Engineer: The target is the PhoP regulatory network protein YrbL from Gammaproteobacteria: MYRLVSANEIAHGNDRAIFRHPERPGCCIKVPRFPERGSQQNEREKVYFENLLRRGMVDWRHVPAYYGTVATDQGEGLVFDLISDADGQVSSTIRQYRQRDETAWLETQAFSDELQRLYLYLRDNWIVPSDINDRNIVCQRLADGTQRLWLIDGVSNPDFMPLANIWPWFARQKIDRRMKRFFTKLTASGLLPEAEREELLRSVQ

The starting design is a 72-residue minibinder: GPYIMTEDELAKMHIIVEEYLAQGKELDDLIAEYEKELQDPDMSDRERRVLRAMIAFLKVESFKDKIRRGAQ

A model of the two together, with the target as the first chain:
């Protein structure tokens, strides 16, 4: 059983708290914010990621790798890769870049190229995001000065997951609609220029 | 025209429902989510037909589940 100390807390919300893993560098543990209440998001994510593992998922390029559960003094925790920049800092969300007014890169072709890579990755791996927004995507700053996008949350609300086993195109349609809606929101907020959004949507046809 | 599930598709749907109920979940919640999806103007006609067939199937299964629970 792991003891989670406040010095290792990375973030928290209304439902969950996220801690650096005390023994595995490069991992984090997601636990209920209030252990007595549990976490519906954790239960949904656990089911979703265990299903991904059962399907033989090995390509963790844009969704943090999942390593199962551990017992903690704050309840059952889910173990994931902790996405960090090359300098060791925990990677920031799109929302955090906006709040710091550090959006120059988010308005470039490089950002739209990374959105395309994330989109195609979700399609290729049949990962249907339940909630995709600027708080659930981090921009990992790599050693070569480029950035990679990661969907770190927003899969806690699984759609009827086995539908891909019956109607694969159905899951594809959901991914397409949710990503298109997200890109529209980015454009409306001053990110992802309209011309780049149109080109991006055309390129994934 | 309405989408007609094959015997293989129906068998898979029954397994999915059994797994969903084994998690202690309510089929009415899933039905409500899919009915909300039908309101999406960007959904294709093919997708709508399949989704309507799934909703109809789930409504029958939800009714059966409620009778089973009410009989206990």
């Amino acid at each position: 059983m792991y003891r989670l100390v406040s010095a290792n807390e990375i973030a928290h919300g209304n439902d969950r708290a996220i801690f650096r893993h005390p023994e595995r560098p490069g991992c984090c543990i997601k636990v209920p914010r209030f252990p007595e209440r549990g976490s519906q998001q954790n239960e949904r994510e656990k089911v979703y990621f265990e299903n991904l593992l059962r399907r033989g998922m090995v390509d963790w390029r844009h969704v943090p790798a999942y390593y199962g559960t551990v017992a903690t003094d704050q309840g059952e925790g889910l173990v994931f890769d902790l996405i960090s920049d090359a300098d060791g800092q925990v990677s920031s969300t799109i929302r955090q870049y906006r709040q710091r007014d550090e959006t120059a890169w988010l308005e470039t072709q490089a950002f739209s190229d990374e959105l395309q890579r994330l989109y195609l990755y979700l399609r290729d791996n049949w990962i249907v995001p339940s909630d995709i927004n600027d708080r659930n995507i981090v921009c990992q700053r790599l050693a070569d000065g480029t950035q990679r996008l990661w969907l770190i949350d927003g899969v806690s609300n699984p759609d009827f997951m086995p539908l891909a086993n019956i109607w694969p195109w159905f899951a594809r349609q959901k991914i397409d609609r949710r990503m298109k809606r997200f890109f529209t929101k980015l454009t409306a907020s001053g990110l992802l220029p309209e011309a780049e959004r149109e080109e991006l949507l055309r390129s994934v046809q | 025209g309405p989408y007609i599930m094959t015997e293989d598709e129906l068998a898979k749907m029954h397994i999915i429902v059994e797994e969903y109920l084994a998690q202690g979940k309510e089929l009415d919640d899933l039905i409500a989510e899919y009915e909300k999806e039908l309101q999406d103007p960007d959904m294709s006609d093919r997708e709508r037909r399949v989704l309507r067939a799934m909703i109809a199937f789930l409504k029958v299964e939800s009714f059966k589940d409620k009778i089973r629970r009410g009989a206990q």

How does it sit?

Analyst: The binder's N-terminal loop and helix 1 cover target Pro162, Ile166 and Trp167, while helix 3 lies against target Leu163, Trp167, Trp169 and Phe170. Binder Glu37, Asp40 and Glu47 pair with a basic patch formed by target Arg177, Arg178 and Arg181. All structures and outcomes here are computed, and none is confirmed by experiment. Each trial is compared with the template, the best design so far.

Engineer: What happens with D40Y, E47Y and L51I?

Analyst: Loop residue Asp40 pairs with target Arg177 and Arg181. In helix 3, Glu47 also pairs with Arg177, and Leu51 touches target Phe170. Predicted binding is reduced. Both tyrosines reach Arg177 but cannot form salt bridges, a likely cost, though no mutation is isolated.

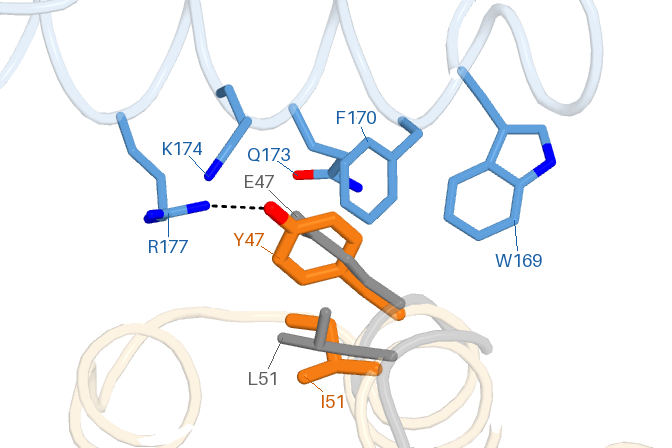
E47Y and L51I near target Phe170 and Arg177, with old side chains gray, new ones orange and target residues blue. Dashes in these pictures mark polar contacts in a single prediction; some don't hold up in repeat predictions, and the text doesn't count them.

Engineer: And E37R, E47D and M54G?

Analyst: Glu37 in helix 2 and Glu47 engage the target arginines, while Met54 in helix 3 touches target Leu163 and Trp167. The variant ranks far lower. It cannot be placed reliably, so charge repulsion, shorter reach and lost hydrophobic bulk are only possible causes.

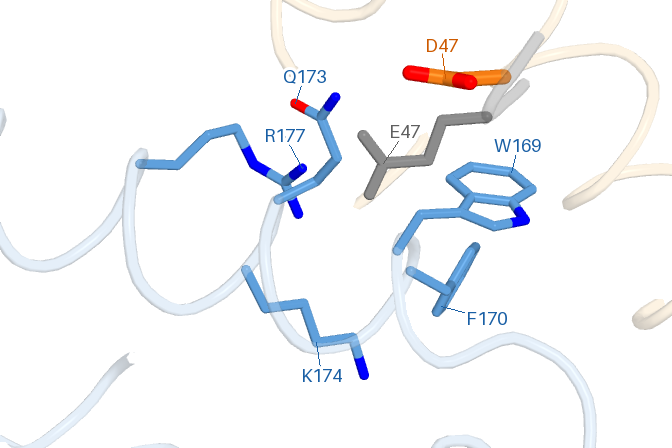
E47D overlaid on the template's pose, near target Gln173 and Arg177.

Engineer: What about L10K in helix 1?

Analyst: Leu10 has no steady contact with the target. Predicted binding is improved, and this becomes the template. Lys10 makes no steady contact either, so the contacts do not explain the gain.

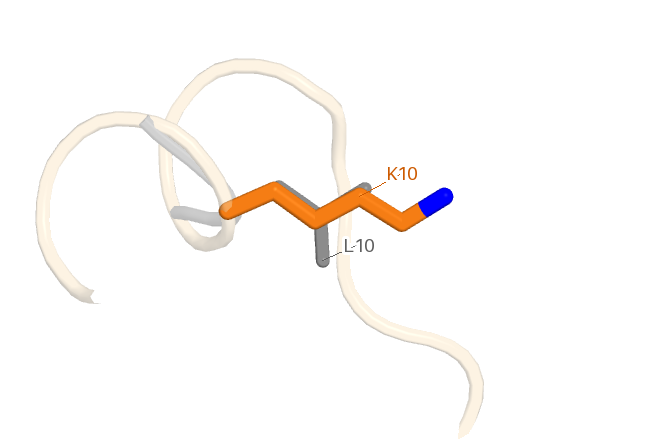
L10K, with no target residue close enough to be drawn.

Engineer: How do K25R and E33F fare?

Analyst: Loop residue Lys25 grazes target Asp159. Glu33 in helix 2 sits near that same acid and pairs with target Arg44. The rank is about the same, so the template stays. Arg25 only brushes the target, while Phe33 rests on target Asn157, Pro158 and Asp159, perhaps offsetting the lost salt bridge.

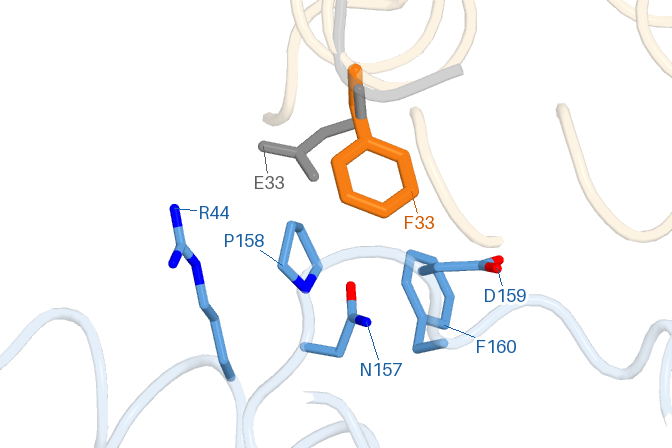
E33F beside target Arg44, Asn157 and Asp159.

Engineer: What about E37V with R46E?

Analyst: Glu37 pairs with target Lys174, Arg177 and Arg178, and Arg46 in helix 3 leans on target Trp169. This variant underperforms badly in silico. No dependable pose emerges, leaving the cause unclear.

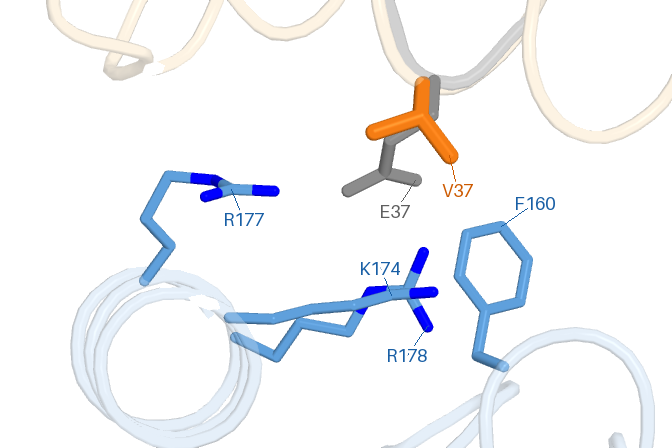
E37V overlaid on the template's pose, near target Lys174, Arg177 and Arg178.

Engineer: And R46K alone, at that contact with target Trp169?

Analyst: Predicted binding is essentially unchanged, and Arg46 stays. Lysine touches the same ring, suggesting that the guanidinium group is dispensable.

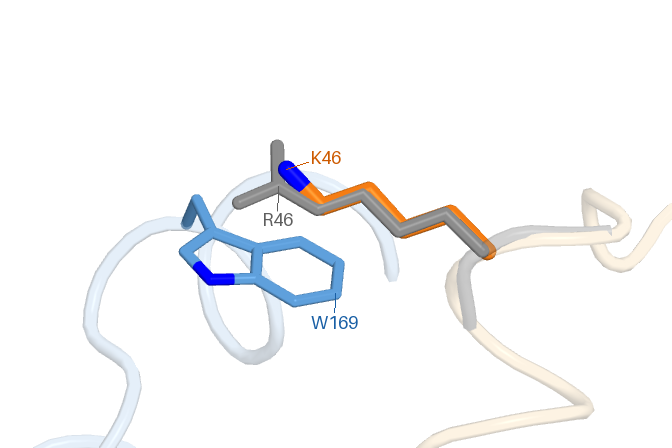
R46K beside target Trp169.

Engineer: What does E37Y do?

Analyst: Besides its salt bridges, Glu37 touches target Phe160. The variant ranks lower. Tyr37 meets target Phe160, Phe170 and Lys174 and hydrogen bonds to Arg177, which apparently does not repay the lost charge pairing in this template.

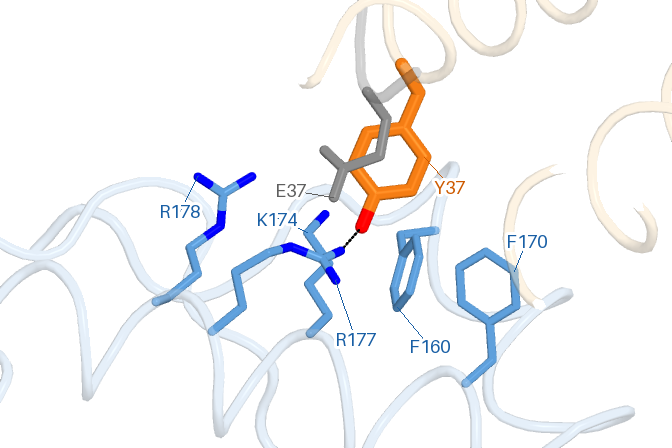
E37Y among target Phe160, Phe170, Lys174 and Arg177.

Engineer: How about S44Q with E47W?

Analyst: Loop residue Ser44 hydrogen bonds to target Gln173. Glu47 lies along target Trp169, Phe170 and Gln173 while pairing with Arg177. Predicted binding is sharply reduced. The pose is uncertain, but a bulky, neutral indole may suit the glutamate's site poorly, and S44Q could contribute.

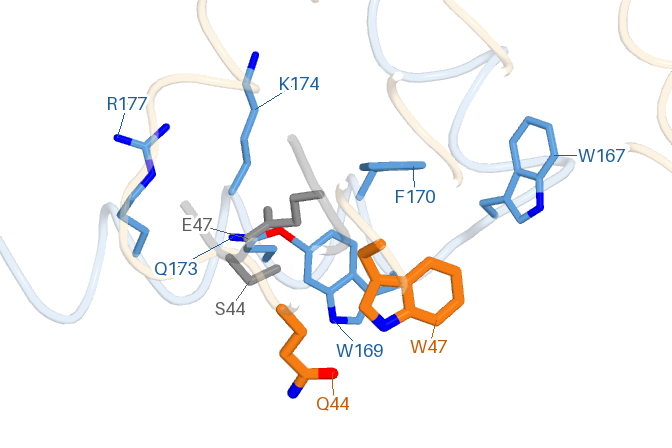
E47W and S44Q near target Trp169, Gln173 and Arg177.

Engineer: And E37H, D42P and R46M together?

Analyst: Glu37 faces the basic patch, loop residue Asp42 pairs with target Arg181, and Arg46 touches target Trp169. The combination underperforms in silico. His37 hydrogen bonds to target Asp159, Pro42 makes a backbone hydrogen bond to target Arg177, and Met46 retains the ring contact. Losing salt bridges at binder positions 37 and 42 may outweigh those bonds.

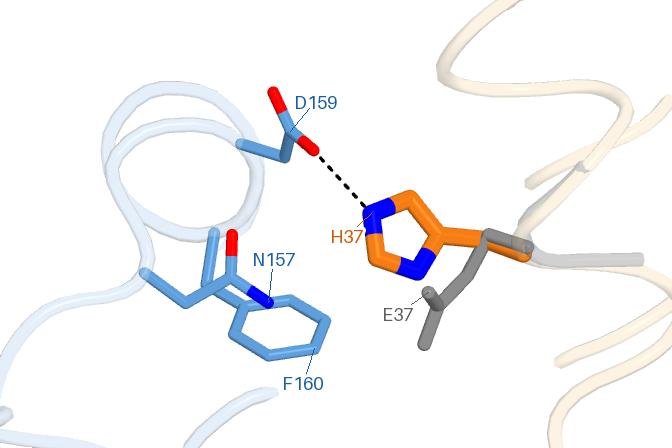
E37H near target Asp159 and Phe160, with the old binder overlaid on the new pose.

Engineer: What comes of K25R with M54V?

Analyst: Lys25 only skims target Asp159, and Met54 sits against target Leu163 and Trp167. The pair ranks higher and joins the template. Arg25 forms a salt bridge with Asp159, despite nearby target Arg44, while Val54 keeps the hydrophobic contacts. Either the bridge or the more compact side chain could be responsible.

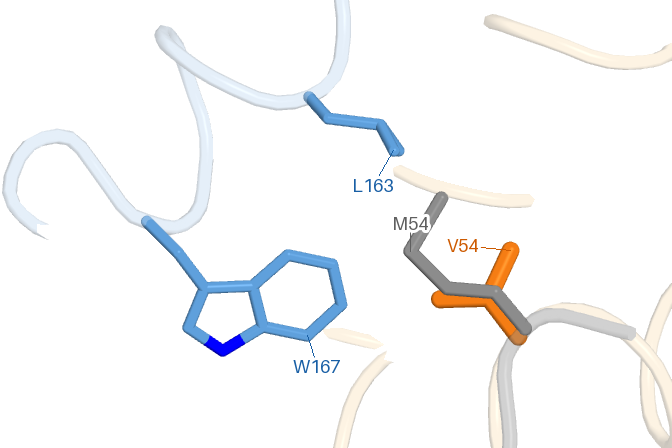
M54V beside target Leu163 and Trp167.

Engineer: What about E47F with L51I?

Analyst: Both old residues touch target Phe170, and Glu47 pairs with target Arg177. Predicted binding is reduced. Both replacements still meet Phe170, but the salt bridge disappears and binder Val54 loses target Leu163. Aromatic contact seems a poor substitute for the charge, though L51I may share the blame.

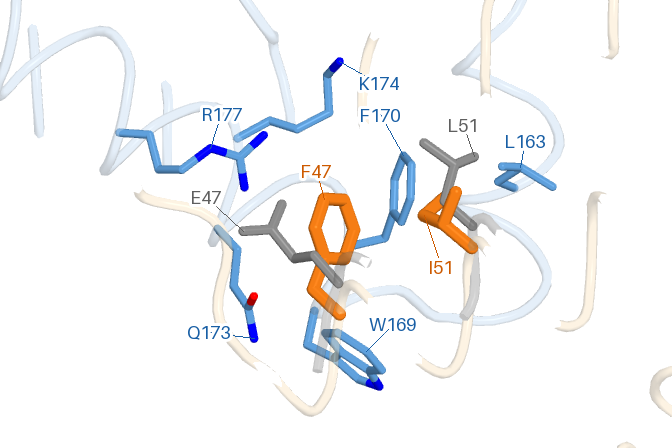
E47F and L51I near target Leu163, Phe170 and Arg177.

Engineer: And E9F in helix 1?

Analyst: Glu9 touches target Ile166 and hydrogen bonds to target Trp167. This one ranks far lower. Phe9 contacts Trp167 without that bond, while binder Tyr3 loses its own hydrogen bond to the tryptophan and binder Met5 loses contact with it. The glutamate probably helps organize this whole corner.

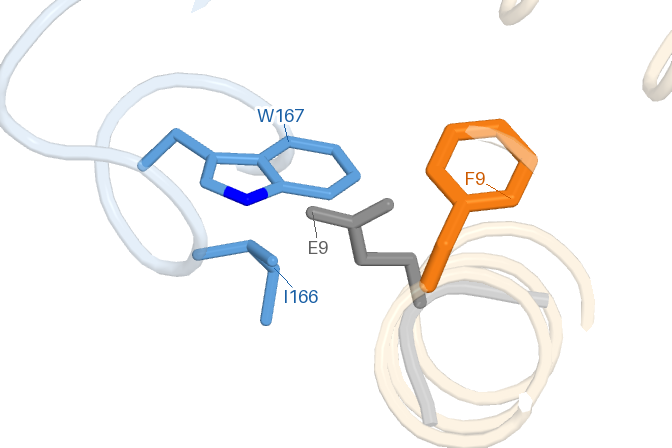
E9F beside target Ile166 and Trp167.

Engineer: How does K12R do in the same helix?

Analyst: Lys12 rests on target Ile166. The variant ranks about level and is not kept. Arg12 preserves that contact and adds a hydrogen bond to the backbone of target Asn165, perhaps worth little more than a bond to water.

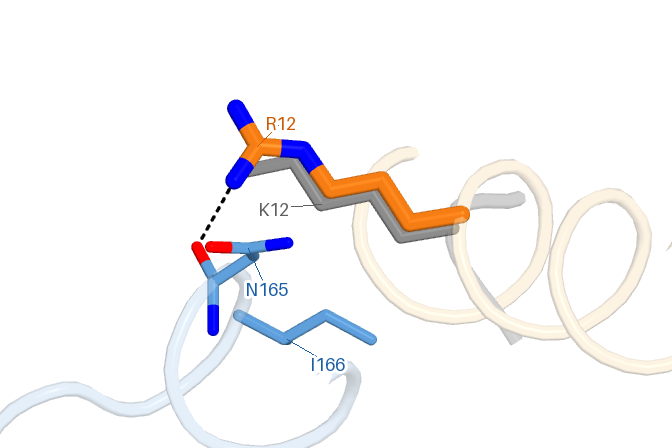
K12R beside target Asn165 and Ile166.

Engineer: What happens with E33Y, E37V and R46E?

Analyst: Glu33 pairs with target Arg44 but sits near the like charge of target Asp159. Glu37 engages the basic patch, and Arg46 touches target Trp169. The variant outperforms the template in silico and replaces it. Tyr33 lies across target Asn157, Asp159 and Phe160, Val37 just grazes Phe160, and Glu46 still meets Trp169. Binder Tyr20 gains a hydrogen bond to Asp159, binder Asp40 a salt bridge to target Arg178, and binder Leu51 a contact with target Leu163.

E37V and R46E ranked far lower earlier, so context evidently matters. Tyr33 may compensate for them, but K25R and M54V are also present now.

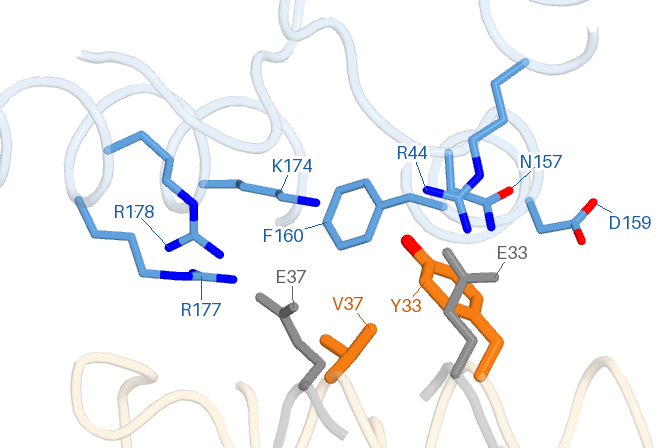
E33Y and E37V near target Asn157, Asp159, Phe160 and Arg178.

Engineer: And Y33V, replacing the ring that covers target Asn157, Asp159 and Phe160?

Analyst: Predicted binding is reduced. Val33 hardly reaches Asp159, and the contacts just gained by binder Tyr20, Asp40 and Leu51 vanish. The tyrosine likely helps seat the wider interface.

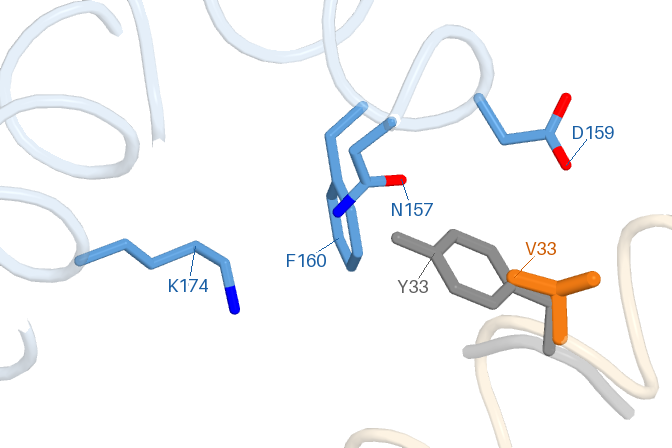
Y33V near target Asn157, Asp159 and Phe160.

Engineer: What does E47Q do?

Analyst: Glu47 touches target Trp169, Phe170 and Gln173 and pairs with Arg177. The variant ranks lower. Gln47 keeps only the aromatic contacts, although binder Asp42 picks up a salt bridge to Arg177. Since glutamine is nearly the same size, this is the cleanest sign that the charge matters here.

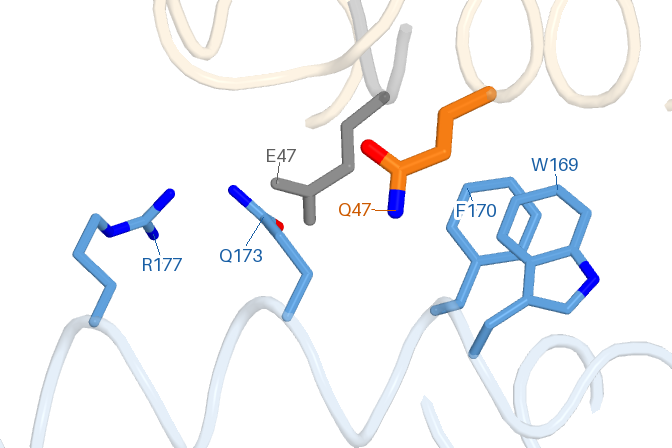
E47Q beside target Trp169, Phe170, Gln173 and Arg177.

Engineer: How about Y33L with E47L?

Analyst: Tyr33 covers the surface around target Asp159, and Glu47 holds target Arg177. The pair underperforms heavily in silico. The leucines keep most of the neighbors, but Leu33 misses target Asn157 and Leu47 has no salt bridge. Binder Tyr20 and Ser44 also lose their hydrogen bonds. Weakening both sites plausibly explains the large drop.

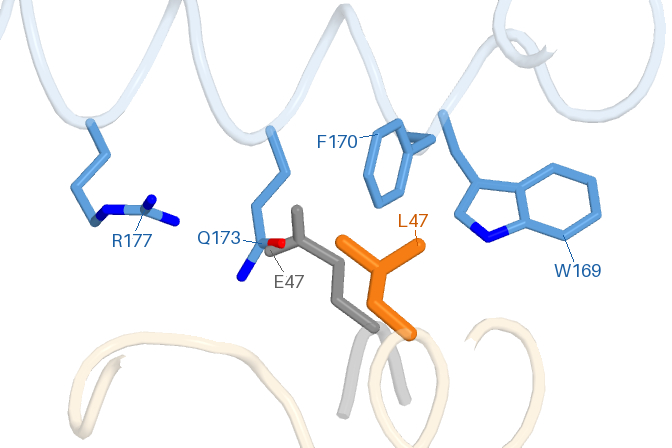
E47L near target Trp169, Phe170, Gln173 and Arg177.

Engineer: And I16L with Y33S?

Analyst: Ile16 in helix 1 touches target Pro162 and Ile166, while Tyr33 spans target Asn157, Asp159 and Phe160. Predicted binding is reduced. Leu16 loses Ile166, and Ser33 offers only a hydrogen bond to Asp159. The same supporting contacts disappear as with Y33V, which points toward the missing ring without clearing I16L.

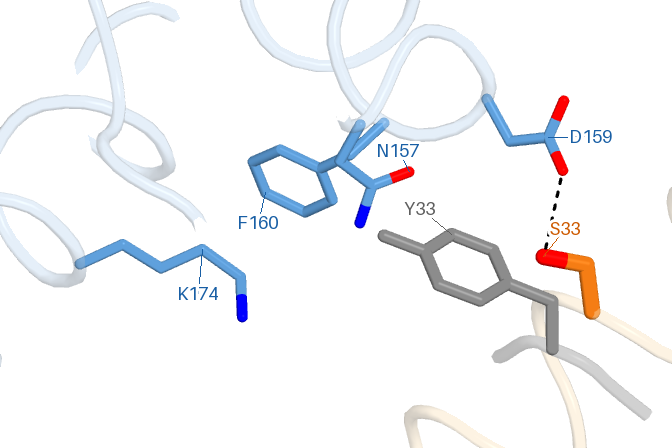
Y33S near target Asn157, Asp159 and Phe160.

Engineer: Which design ranks highest overall?

Analyst: The one carrying L10K, K25R, E33Y, E37V, R46E and M54V. It ranks far higher than the start, with a confidently predicted interface: GPYIMTEDEKAKMHIIVEEYLAQGRELDDLIAYYEKVLQDPDMSDEERRVLRAVIAFLKVESFKDKIRRGAQ

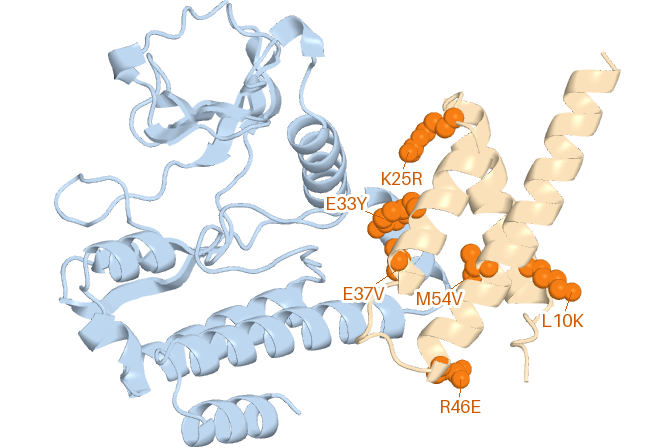
The final complex, with the target pale blue, the binder pale orange and side chains that differ from the start as orange spheres.

Engineer: What does this target want from a binder?

Analyst: The predictions favor hydrophobic cover from binder Met13, Ile16, Val50, Leu51 and Val54 over the target surface running from Pro162 to Phe170. Around it, they favor glutamate at binder position 9 to hydrogen bond with target Trp167, glutamate at 47 to pair with target Arg177, and tyrosine at 33 to span target Asn157, Asp159 and Phe160. Binder Asp40 complements the basic patch, while binder Tyr20 and Arg25 give Asp159 polar partners.

Binder positions 12 and 46 tolerate conservative changes, whereas Glu37 is replaced successfully only alongside Tyr33 and the other retained mutations. The predictions argue against neutral side chains at 47, small ones at 33 and phenylalanine at 9. Even beside the target's aromatic rings, they tend to favor a well-placed polar contact over extra hydrophobic bulk.